Design review of a minibinder against Haemophilus influenzae class B acid phosphatase

The target is the class B acid phosphatase of Haemophilus influenzae. Its binding site spans helices and loops, mixing hydrophobic side chains with polar groups.

Target sequence: GKTEPYTQSGTNAREMLQEQAIHWISVDQIKQSLEGKAPINVSFDIDDTVMLFSSPCFYHGQQKFSPGKHDYLKNQDFWNEVNAGCDKYSIPKQIAIDLINMHQARGDQVYFFTGRTAGKVDGVTPILEKTFNIKNMHPVEFMGSRERTTKYNKTPAIISHKVSIHYGDSDDDVLAAKEAGVRGIRLMRAANSTYQPMPTLGGYGEEVLINSSY

Starting binder, 73 residues: MSVEEFKKKIKKFFDEIEKNIDKFTPEDVAELIQDFQPDNAEEFLLLSDEDFEEFREKAQEVIREAIKEAEKK

Predicted starting complex, target first:
């Protein structure tokens, strides 16, 4: 069923009342901004960024390990289970397919940095490689298993891989890009995402990818 | 419910969306699909990998249909 408030795509009364101009950007505008430049490295978050958050394993795992709560996110058995193959049930966003295809056509290298904790088996990397037809696939980097050395988890990976653009849905993605001194582009969550609170689009002056909730 | 009954429920779900495709934004369709999975999480875990791949492919197809409809407007 619907959750409240149910609003039109990408806009609600709060966003309108803020009067803040959102810097909307399209895949074509990103492509244009890179025209004539040498290939770059780009990085993506996974959940709510390139995949609709829809894997039944996540919902089942929440009920199994911490019904109605978030303690499952700290449970290693949960991550061992989810990362072993559950992403095969996730539905890729059409916008992510278009965006990754555009970057790969340029010869750009694609990286994935997730806040997830690593499991015993990395079943995530092969699923992403197949789903998005990634050339020269780099293993997914799981920030949840790493010692935090910066204010935002993903900052060291962005820096070490010399990423020019980081894409993500969360405030942490945008802020990690800012901390690293690189371009951060926000993707929208679907309005019924279970990952709350919903971020304020453009709240850090970041570019927001239009039509990116799907 | 049985796997066969669930597969019929899936077919009915997508048929209803497609029947009304001109009334949905692509965002609406994505939201419907995202609600459908947690509403039926236990049943989804009974599907074979092949049956779920069929669900995944159909979901992408219907979202693309909604995008095409939106572009006509």
């Amino acid at each position: 069923g619907k959750t409240e408030p149910y609003t039109q795509s990408g806009t609600n009364a709060r966003e309108m009342l803020q009067e803040q101009a959102i810097h909307w950007i399209s895949v074509d505008q990103i492509k244009q901004s890179l025209e004539g430049k040498a290939p770059i490295n780009v990085s993506f978050d996974i959940d709510d960024t390139v995949m609709l958050f829809s894997s039944p394993c996540f919902y089942h795992g929440q009920q199994k390990f911490s019904p109605g709560k978030h303690d499952y996110l700290k449970n290693q058995d949960f991550w061992n289970e989810v990362n072993a193959g559950c992403d095969k049930y996730s539905i890729p966003k059409q916008i992510a397919i278009d965006l990754i295809n555009m970057h790969q056509a340029r010869g750009d290298q694609v990286y994935f940095f997730t806040g997830r904790t690593a499991g015993k088996v990395d079943g995530v990397t092969p699923i992403l490689e197949k789903t998005f037809n990634i050339k020269n696939m780099h293993p997914v980097e799981f920030m949840g298993s790493r010692e935090r050395t910066t204010k935002y988890n993903k900052t060291p990976a962005i820096i070490s891989h010399k990423v020019s653009i980081h894409y993500g849905d969360s405030d942490d993605d945008v802020l990690a890009a800012k901390e690293a001194g690189v371009r951060g582009i926000r993707l929208m969550r679907a309005a019924n995402s279970t990952y709350q609170p919903m971020p304020t689009l453009g709240g850090y002056g970041e570019e927001v990818l239009i039509n990116s909730s799907y | 419910m049985s796997v066969e009954e669930f597969k019929k429920k899936i077919k009915k779900f997508f048929d209803e969306i497609e029947k009304n495709i001109d009334k949905f934004t692509p965002e609406d369709v994505a939201e419907l699909i995202q609600d459908f999975q947690p509403d039926n999480a236990e049943e989804f875990l009974l599907l074979s990998d092949e049956d779920f791949e069929e669900f995944r492919e159909k979901a992408q197809e219907v979202i693309r249909e909604a995008i095409k409809e939106a572009e006509k407007k």

All structures and outcomes here are computed, with each verdict resting on a predicted interface rather than an experiment.

The binder meets the target with its second and third helices. Each trial alters the parent, the best design so far. Changed residues always belong to the binder, and the residues they contact to the target.

1. Glu31 to Leu and Phe44 to His alter helix 2, where Glu31 hydrogen bonds through its backbone to target Asn192 and Phe44 rests on Pro56. Predicted binding is about the same, and the parent stays. Leu31 lies against Ala191 and Asn192, while His44 has no steady partner, so a gain and a loss may cancel.

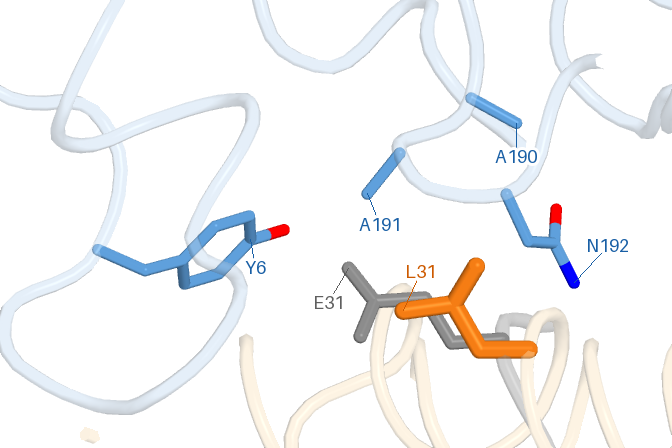
Glu31 to Leu beside target Ala191 and Asn192, with the old side chain gray, the new one orange and target residues blue. Here and below, any dashes link polar atoms that lie close in one sampled model; only those that persist from model to model count as bonds in the text.

2. Glu27 to Tyr comes with Gln34 to Val. Glu27 only grazes the target, while Gln34 touches Leu52 and hydrogen bonds to Asn192. The pair leaves predicted binding essentially unchanged. Tyr27 reaches Thr7 and Ser213, and Val34 keeps both partners, bonding through its backbone, which suggests that the glutamine amide is dispensable.

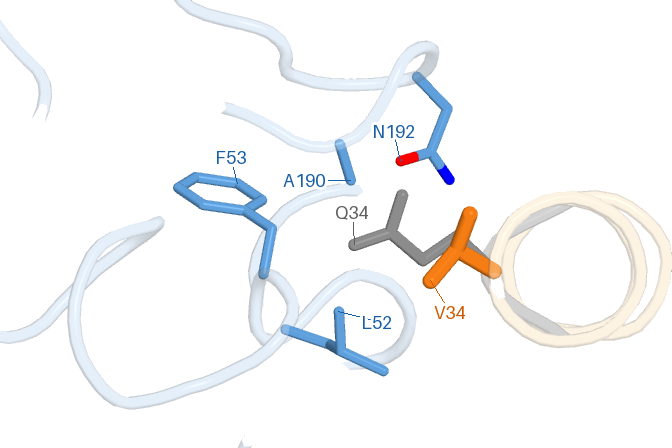
Gln34 to Val, with target Leu52, Phe53 and Asn192.

3. Ala30 to Asn and Gln60 to Val replace residues touching target Leu52 and Pro92, respectively. Predicted binding holds level. Asn30 hydrogen bonds to the Ser213 backbone and meets Tyr214, and Val60 stays on Pro92. The new bond may only repay the cost of shedding water.

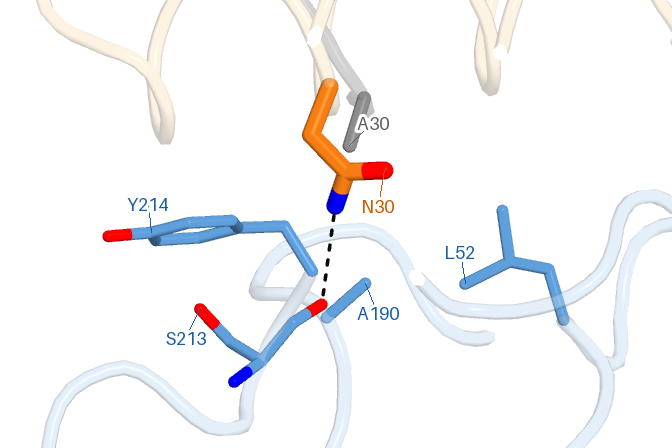
Ala30 to Asn, with target Leu52, Ser213 and Tyr214.

4. Gln34 to Ala trims the side chain facing target Leu52 and Asn192, and Glu69 to Ile alters a position without steady contact. There is little difference in predicted binding. Ala34 touches Phe53 and bonds to Asn192 through its backbone, apparently an adequate substitute, while Ile69 remains unengaged.

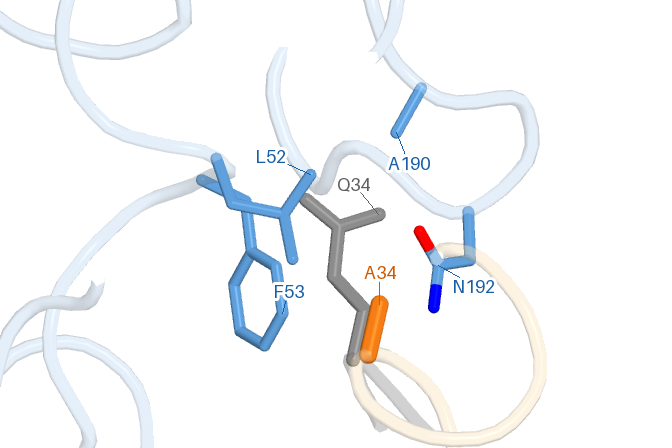
Gln34 to Ala, with target Leu52, Phe53 and Asn192.

5. Arg56 to Ser and Gln60 to Trp alter helix 3. Arg56 lies on target Ile91 and hydrogen bonds to Thr131 and the Ser90 backbone, and Gln60 touches Pro92. Predicted binding is far weaker. Trp60 bonds to the Pro92 backbone and reaches Ile97, but Ser56 scarcely meets the target. Either the lost arginine bonds or the added bulk could be responsible.

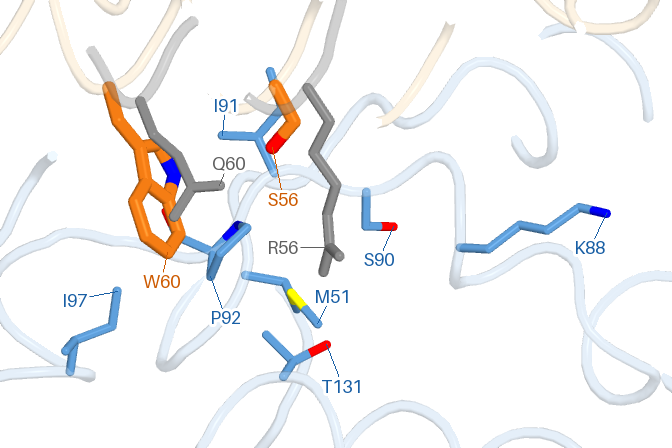
Arg56 to Ser and Gln60 to Trp, with target Ser90, Pro92 and Ile97.

6. Arg56 to Tyr and Ala59 to Lys replace two neighbors of target Ile91. The result is much weaker predicted binding. The binder cannot be placed reliably, so contacts offer no explanation. Losing arginine's bonds or putting a charge beside isoleucine might each be costly.

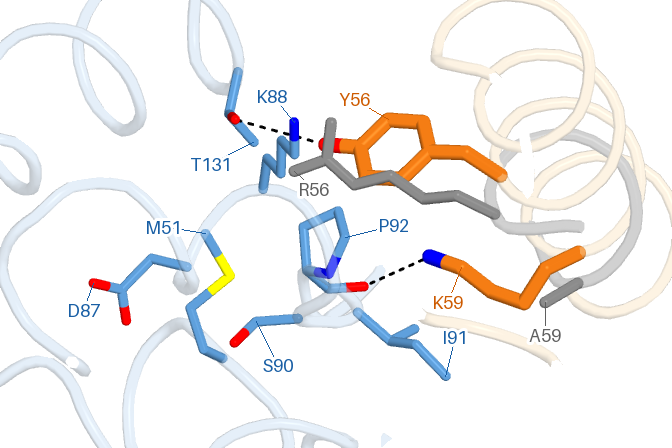
Arg56 to Tyr and Ala59 to Lys, with target Ser90, Ile91 and Thr131.

7. Gln34 to Asn shortens a partner of target Leu52 and Asn192, and Ala59 to Ser adds a hydroxyl beside Ile91. Predicted binding hardly moves. Asn34 still bonds to Asn192 and Ser59 still touches Ile91, which probably explains the tolerance.

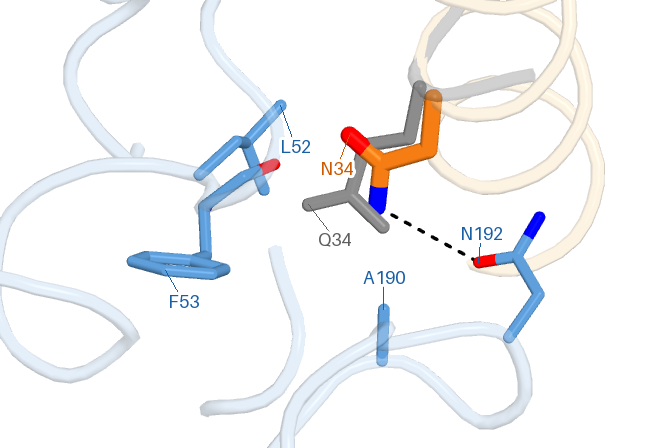
Gln34 to Asn, with target Leu52 and Asn192.

8. Phe24 to Leu alters a loop residue with no steady contact, and Arg56 to Glu reverses the charge facing target Ser90 and Thr131. Predicted binding is probably weaker. Leu24 stays unengaged, and Glu56 touches Pro92 without either hydrogen bond, plausibly because a carboxylate cannot replace arginine as a donor.

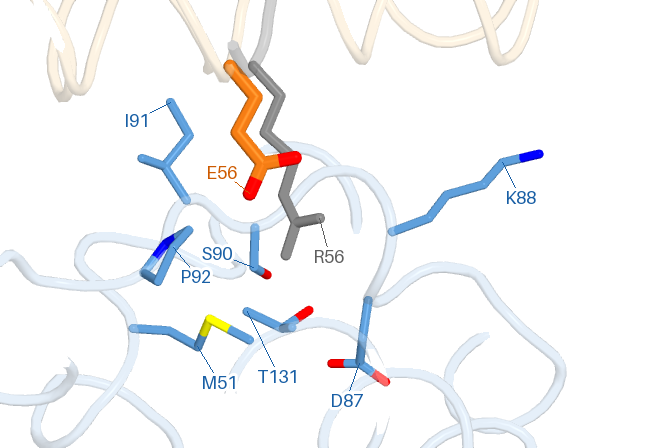
Arg56 to Glu, with target Ser90, Pro92 and Thr131.

9. Glu27 to Asn, at a glancing contact, accompanies Arg56 to Met, at the bonds to target Ser90 and Thr131. Predicted binding comes out weaker. Asn27 bonds to Ser9 and Ser213, Met56 retains only Ile91, and the binder shifts. In this parent, arginine's bonds may help fix the pose.

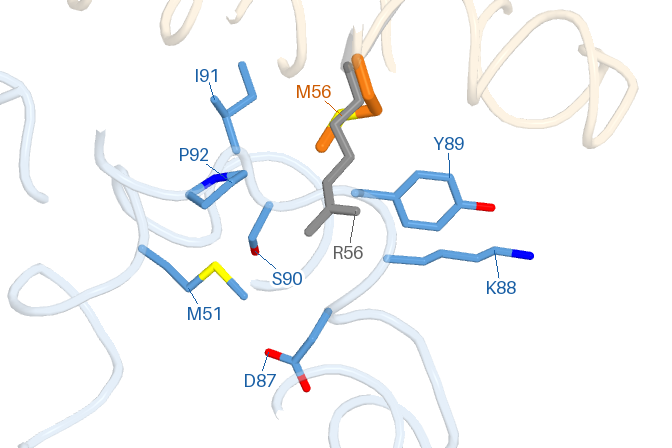
Arg56 to Met, with target Ser90, Ile91 and Pro92.

10. Glu31 to Leu is paired with Pro38 to Gln. Glu31 contacts target Asn192, and Pro38 just brushes Tyr59. Predicted binding is stronger, and both changes carry forward. Leu31 covers Ala191 and Asn192, Gln38 rests on Tyr59, and binder Ala41 and Leu45 gain Pro56 and Cys57, respectively. Removing proline may let helix 2 seat better. Leu31 brought no net gain in trial 1, but neither trial isolates it.

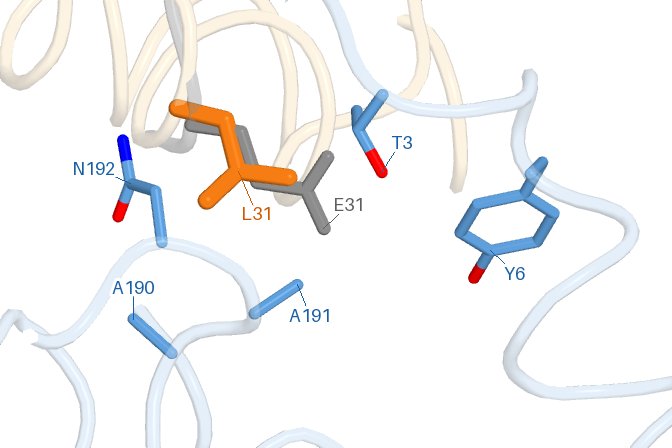
Glu31 to Leu, with target Tyr6, Ala191 and Asn192.

11. Pro26 to Phe replaces a contact with target Tyr214, and Arg56 to Gln replaces the partner of Ser90 and Thr131. Against the new parent, predicted binding is far weaker. No dependable pose emerges, leaving the cause open, though glutamine lacks arginine's reach and charge.

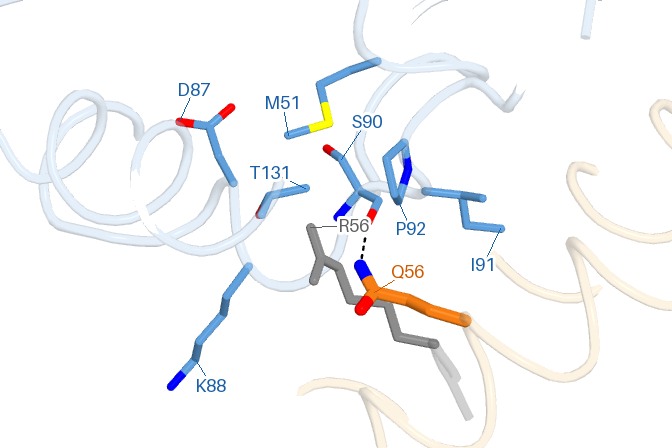
Arg56 to Gln, with target Ser90 and Thr131.

12. Gln37 to Leu and Gln60 to Leu remove two amides. Gln37 touches target Pro56, while Gln60 touches Pro92 and bonds to Gln94. Stronger predicted binding makes this the parent. Leu37 spans Ser54, Pro56 and Ile91, and Leu60 keeps Pro92 but gives up the bond. Leucine likely suits these largely nonpolar surfaces, although the two contributions cannot be separated.

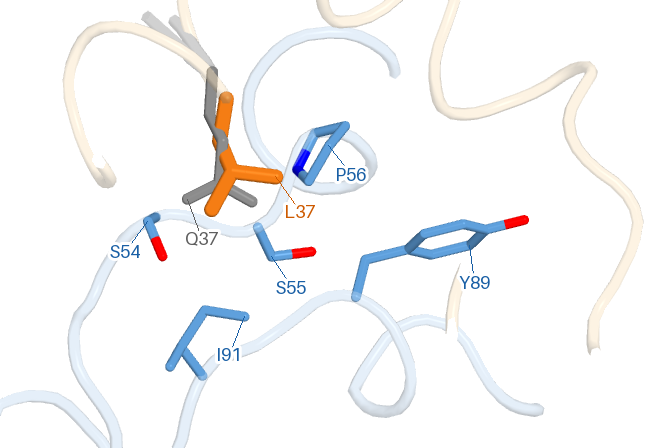
Gln37 to Leu, with target Ser54, Pro56 and Ile91.

13. Ala30 to Ser comes with Arg56 to Lys. Ala30 skims target Leu52 and Tyr214, while Arg56 bonds to Ser90 and Thr131 and lies across Ile91 and Pro92. Predicted binding is slightly stronger, and both changes are kept. Ser30 remains peripheral. Lys56 bonds to the Lys88 backbone and still covers Ile91 and Pro92, so another long, positive donor seems able to serve here.

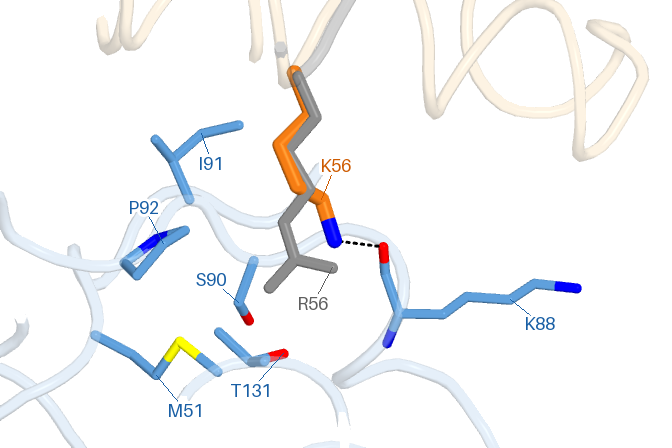
Arg56 to Lys, with target Lys88, Ile91 and Pro92.

14. Ser30 to Ala reverts a marginal contact, and Gln34 to Ser shortens a side chain lying on target Leu52, Ser54 and Asn192. With predicted binding about equal, the parent stays. Both new residues touch Phe53 and Ser34 bonds to Asn192, perhaps offsetting the lost packing.

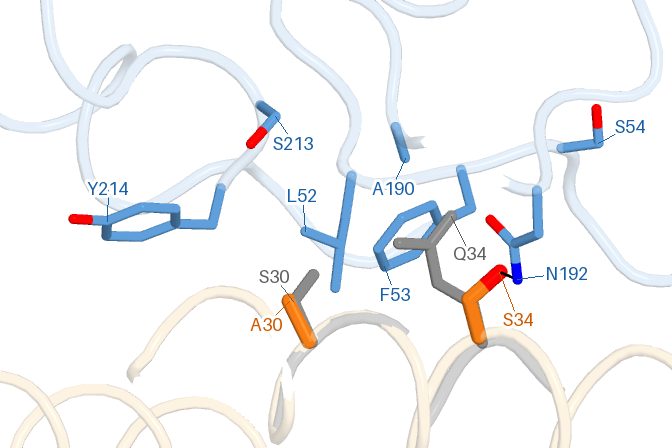
Gln34 to Ser and Ser30 to Ala, with target Leu52, Phe53 and Asn192.

15. Gln34 to Trp enlarges the residue facing target Leu52, Ser54 and Asn192, and Arg64 to Thr shortens one that rests on and bonds to Gln94. Together they weaken predicted binding. Trp34 meets Thr3, Phe53 and Asn192, binder Asp35 loses its bond to Asn192, and Thr64 keeps only the hydrogen bond. Crowding near Asn192 or thinner packing at Gln94 could account for this.

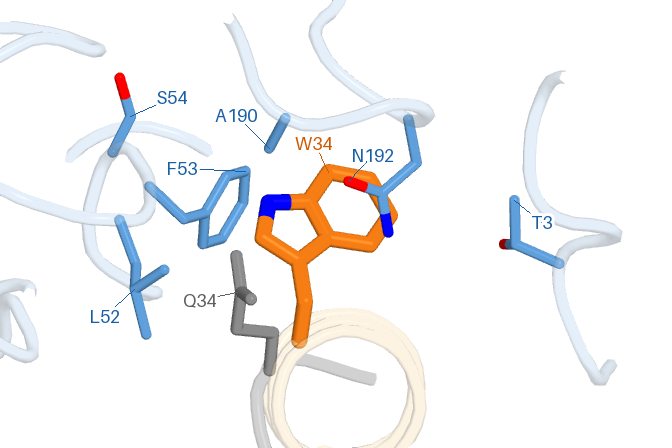
Gln34 to Trp, with target Thr3, Phe53 and Asn192.

16. Pro26 to Gln and Gln38 to Tyr replace residues touching target Tyr214 and Ser54, respectively. Predicted binding is weaker. Gln26 bonds to Tyr214 and Tyr38 to the Phe53 backbone, but binder Glu27 loses Ser213 and Tyr214, and binder Ile67 loses Gln94. The new contacts may displace more useful ones.

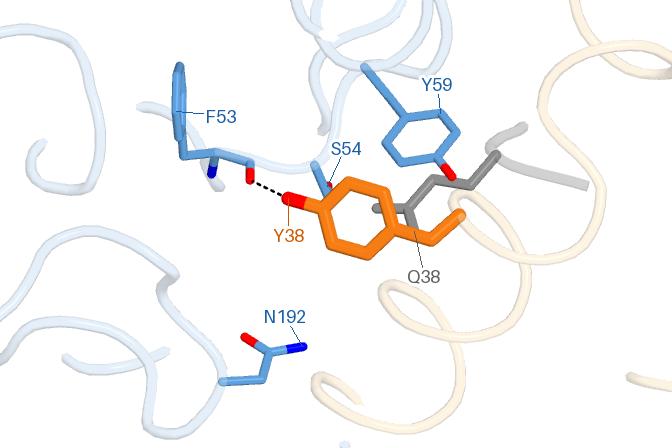
Gln38 to Tyr, with target Phe53, Ser54 and Tyr59.

17. Gln34 to Ser is combined with Lys56 to Met. Gln34 touches target Leu52, Ser54 and Asn192, while Lys56 bonds to the Lys88 backbone and covers Ile91 and Pro92. Predicted binding is much the same. Ser34 bonds to Asn192, Met56 keeps Ile91, and binder Ile33 joins it there. Unlike in trial 9, methionine is tolerated, perhaps because this more hydrophobic interface depends less on a bond from position 56, though the accompanying change also differs.

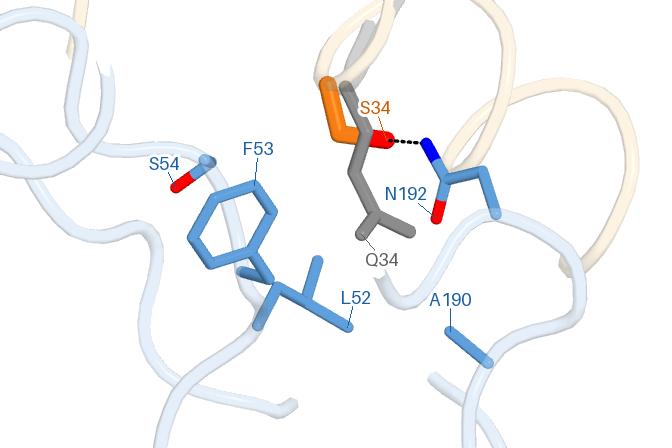
Gln34 to Ser, with target Ser54 and Asn192.

The best design comes from trial 13. It carries Ala30 to Ser, Glu31 to Leu, Gln37 to Leu, Pro38 to Gln, Arg56 to Lys and Gln60 to Leu. Its predicted binding is far stronger than the starting binder's, and its interface is modelled with confidence.

Final sequence: MSVEEFKKKIKKFFDEIEKNIDKFTPEDVSLLIQDFLQDNAEEFLLLSDEDFEEFKEKALEVIREAIKEAEKK

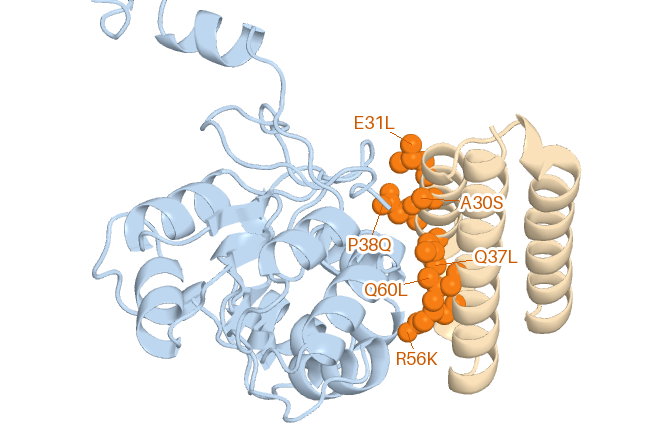
The final complex, with the target pale blue, the binder pale orange and side chains that differ from the start as orange spheres.

The predictions favor moderate-sized hydrophobic side chains along both binder helices: Leu37 on target Pro56 and Ile91, Leu60 on Pro92 and Ile97, and Leu31 on Ala191 and Asn192, together with glutamine instead of proline at 38. Each arrived as half of a pair, so individual credit is uncertain. Binder Ala41, Phe44, Leu45 and Phe52 extend the packing around target Pro56 and Tyr89. Polar links join binder Glu27 to Ser213, Asp35 to Asn192, Asp49 to Lys88 and Arg64 to Gln94.

At binder position 56, the predictions favor lysine or arginine, which can cross target Ile91 and donate a hydrogen bond to the nearby backbone. Methionine is tolerated there only in the final parent, and designs with serine, tyrosine, glutamine and probably glutamate fare worse. Position 30 accepts alanine, serine or asparagine, and position 34 accepts small to medium side chains. Tryptophan at 34 or 60, tyrosine at 38, lysine at 59, threonine at 64 and replacements for Pro26 appear only in pairs with weaker predicted binding, so they are best avoided until examined singly.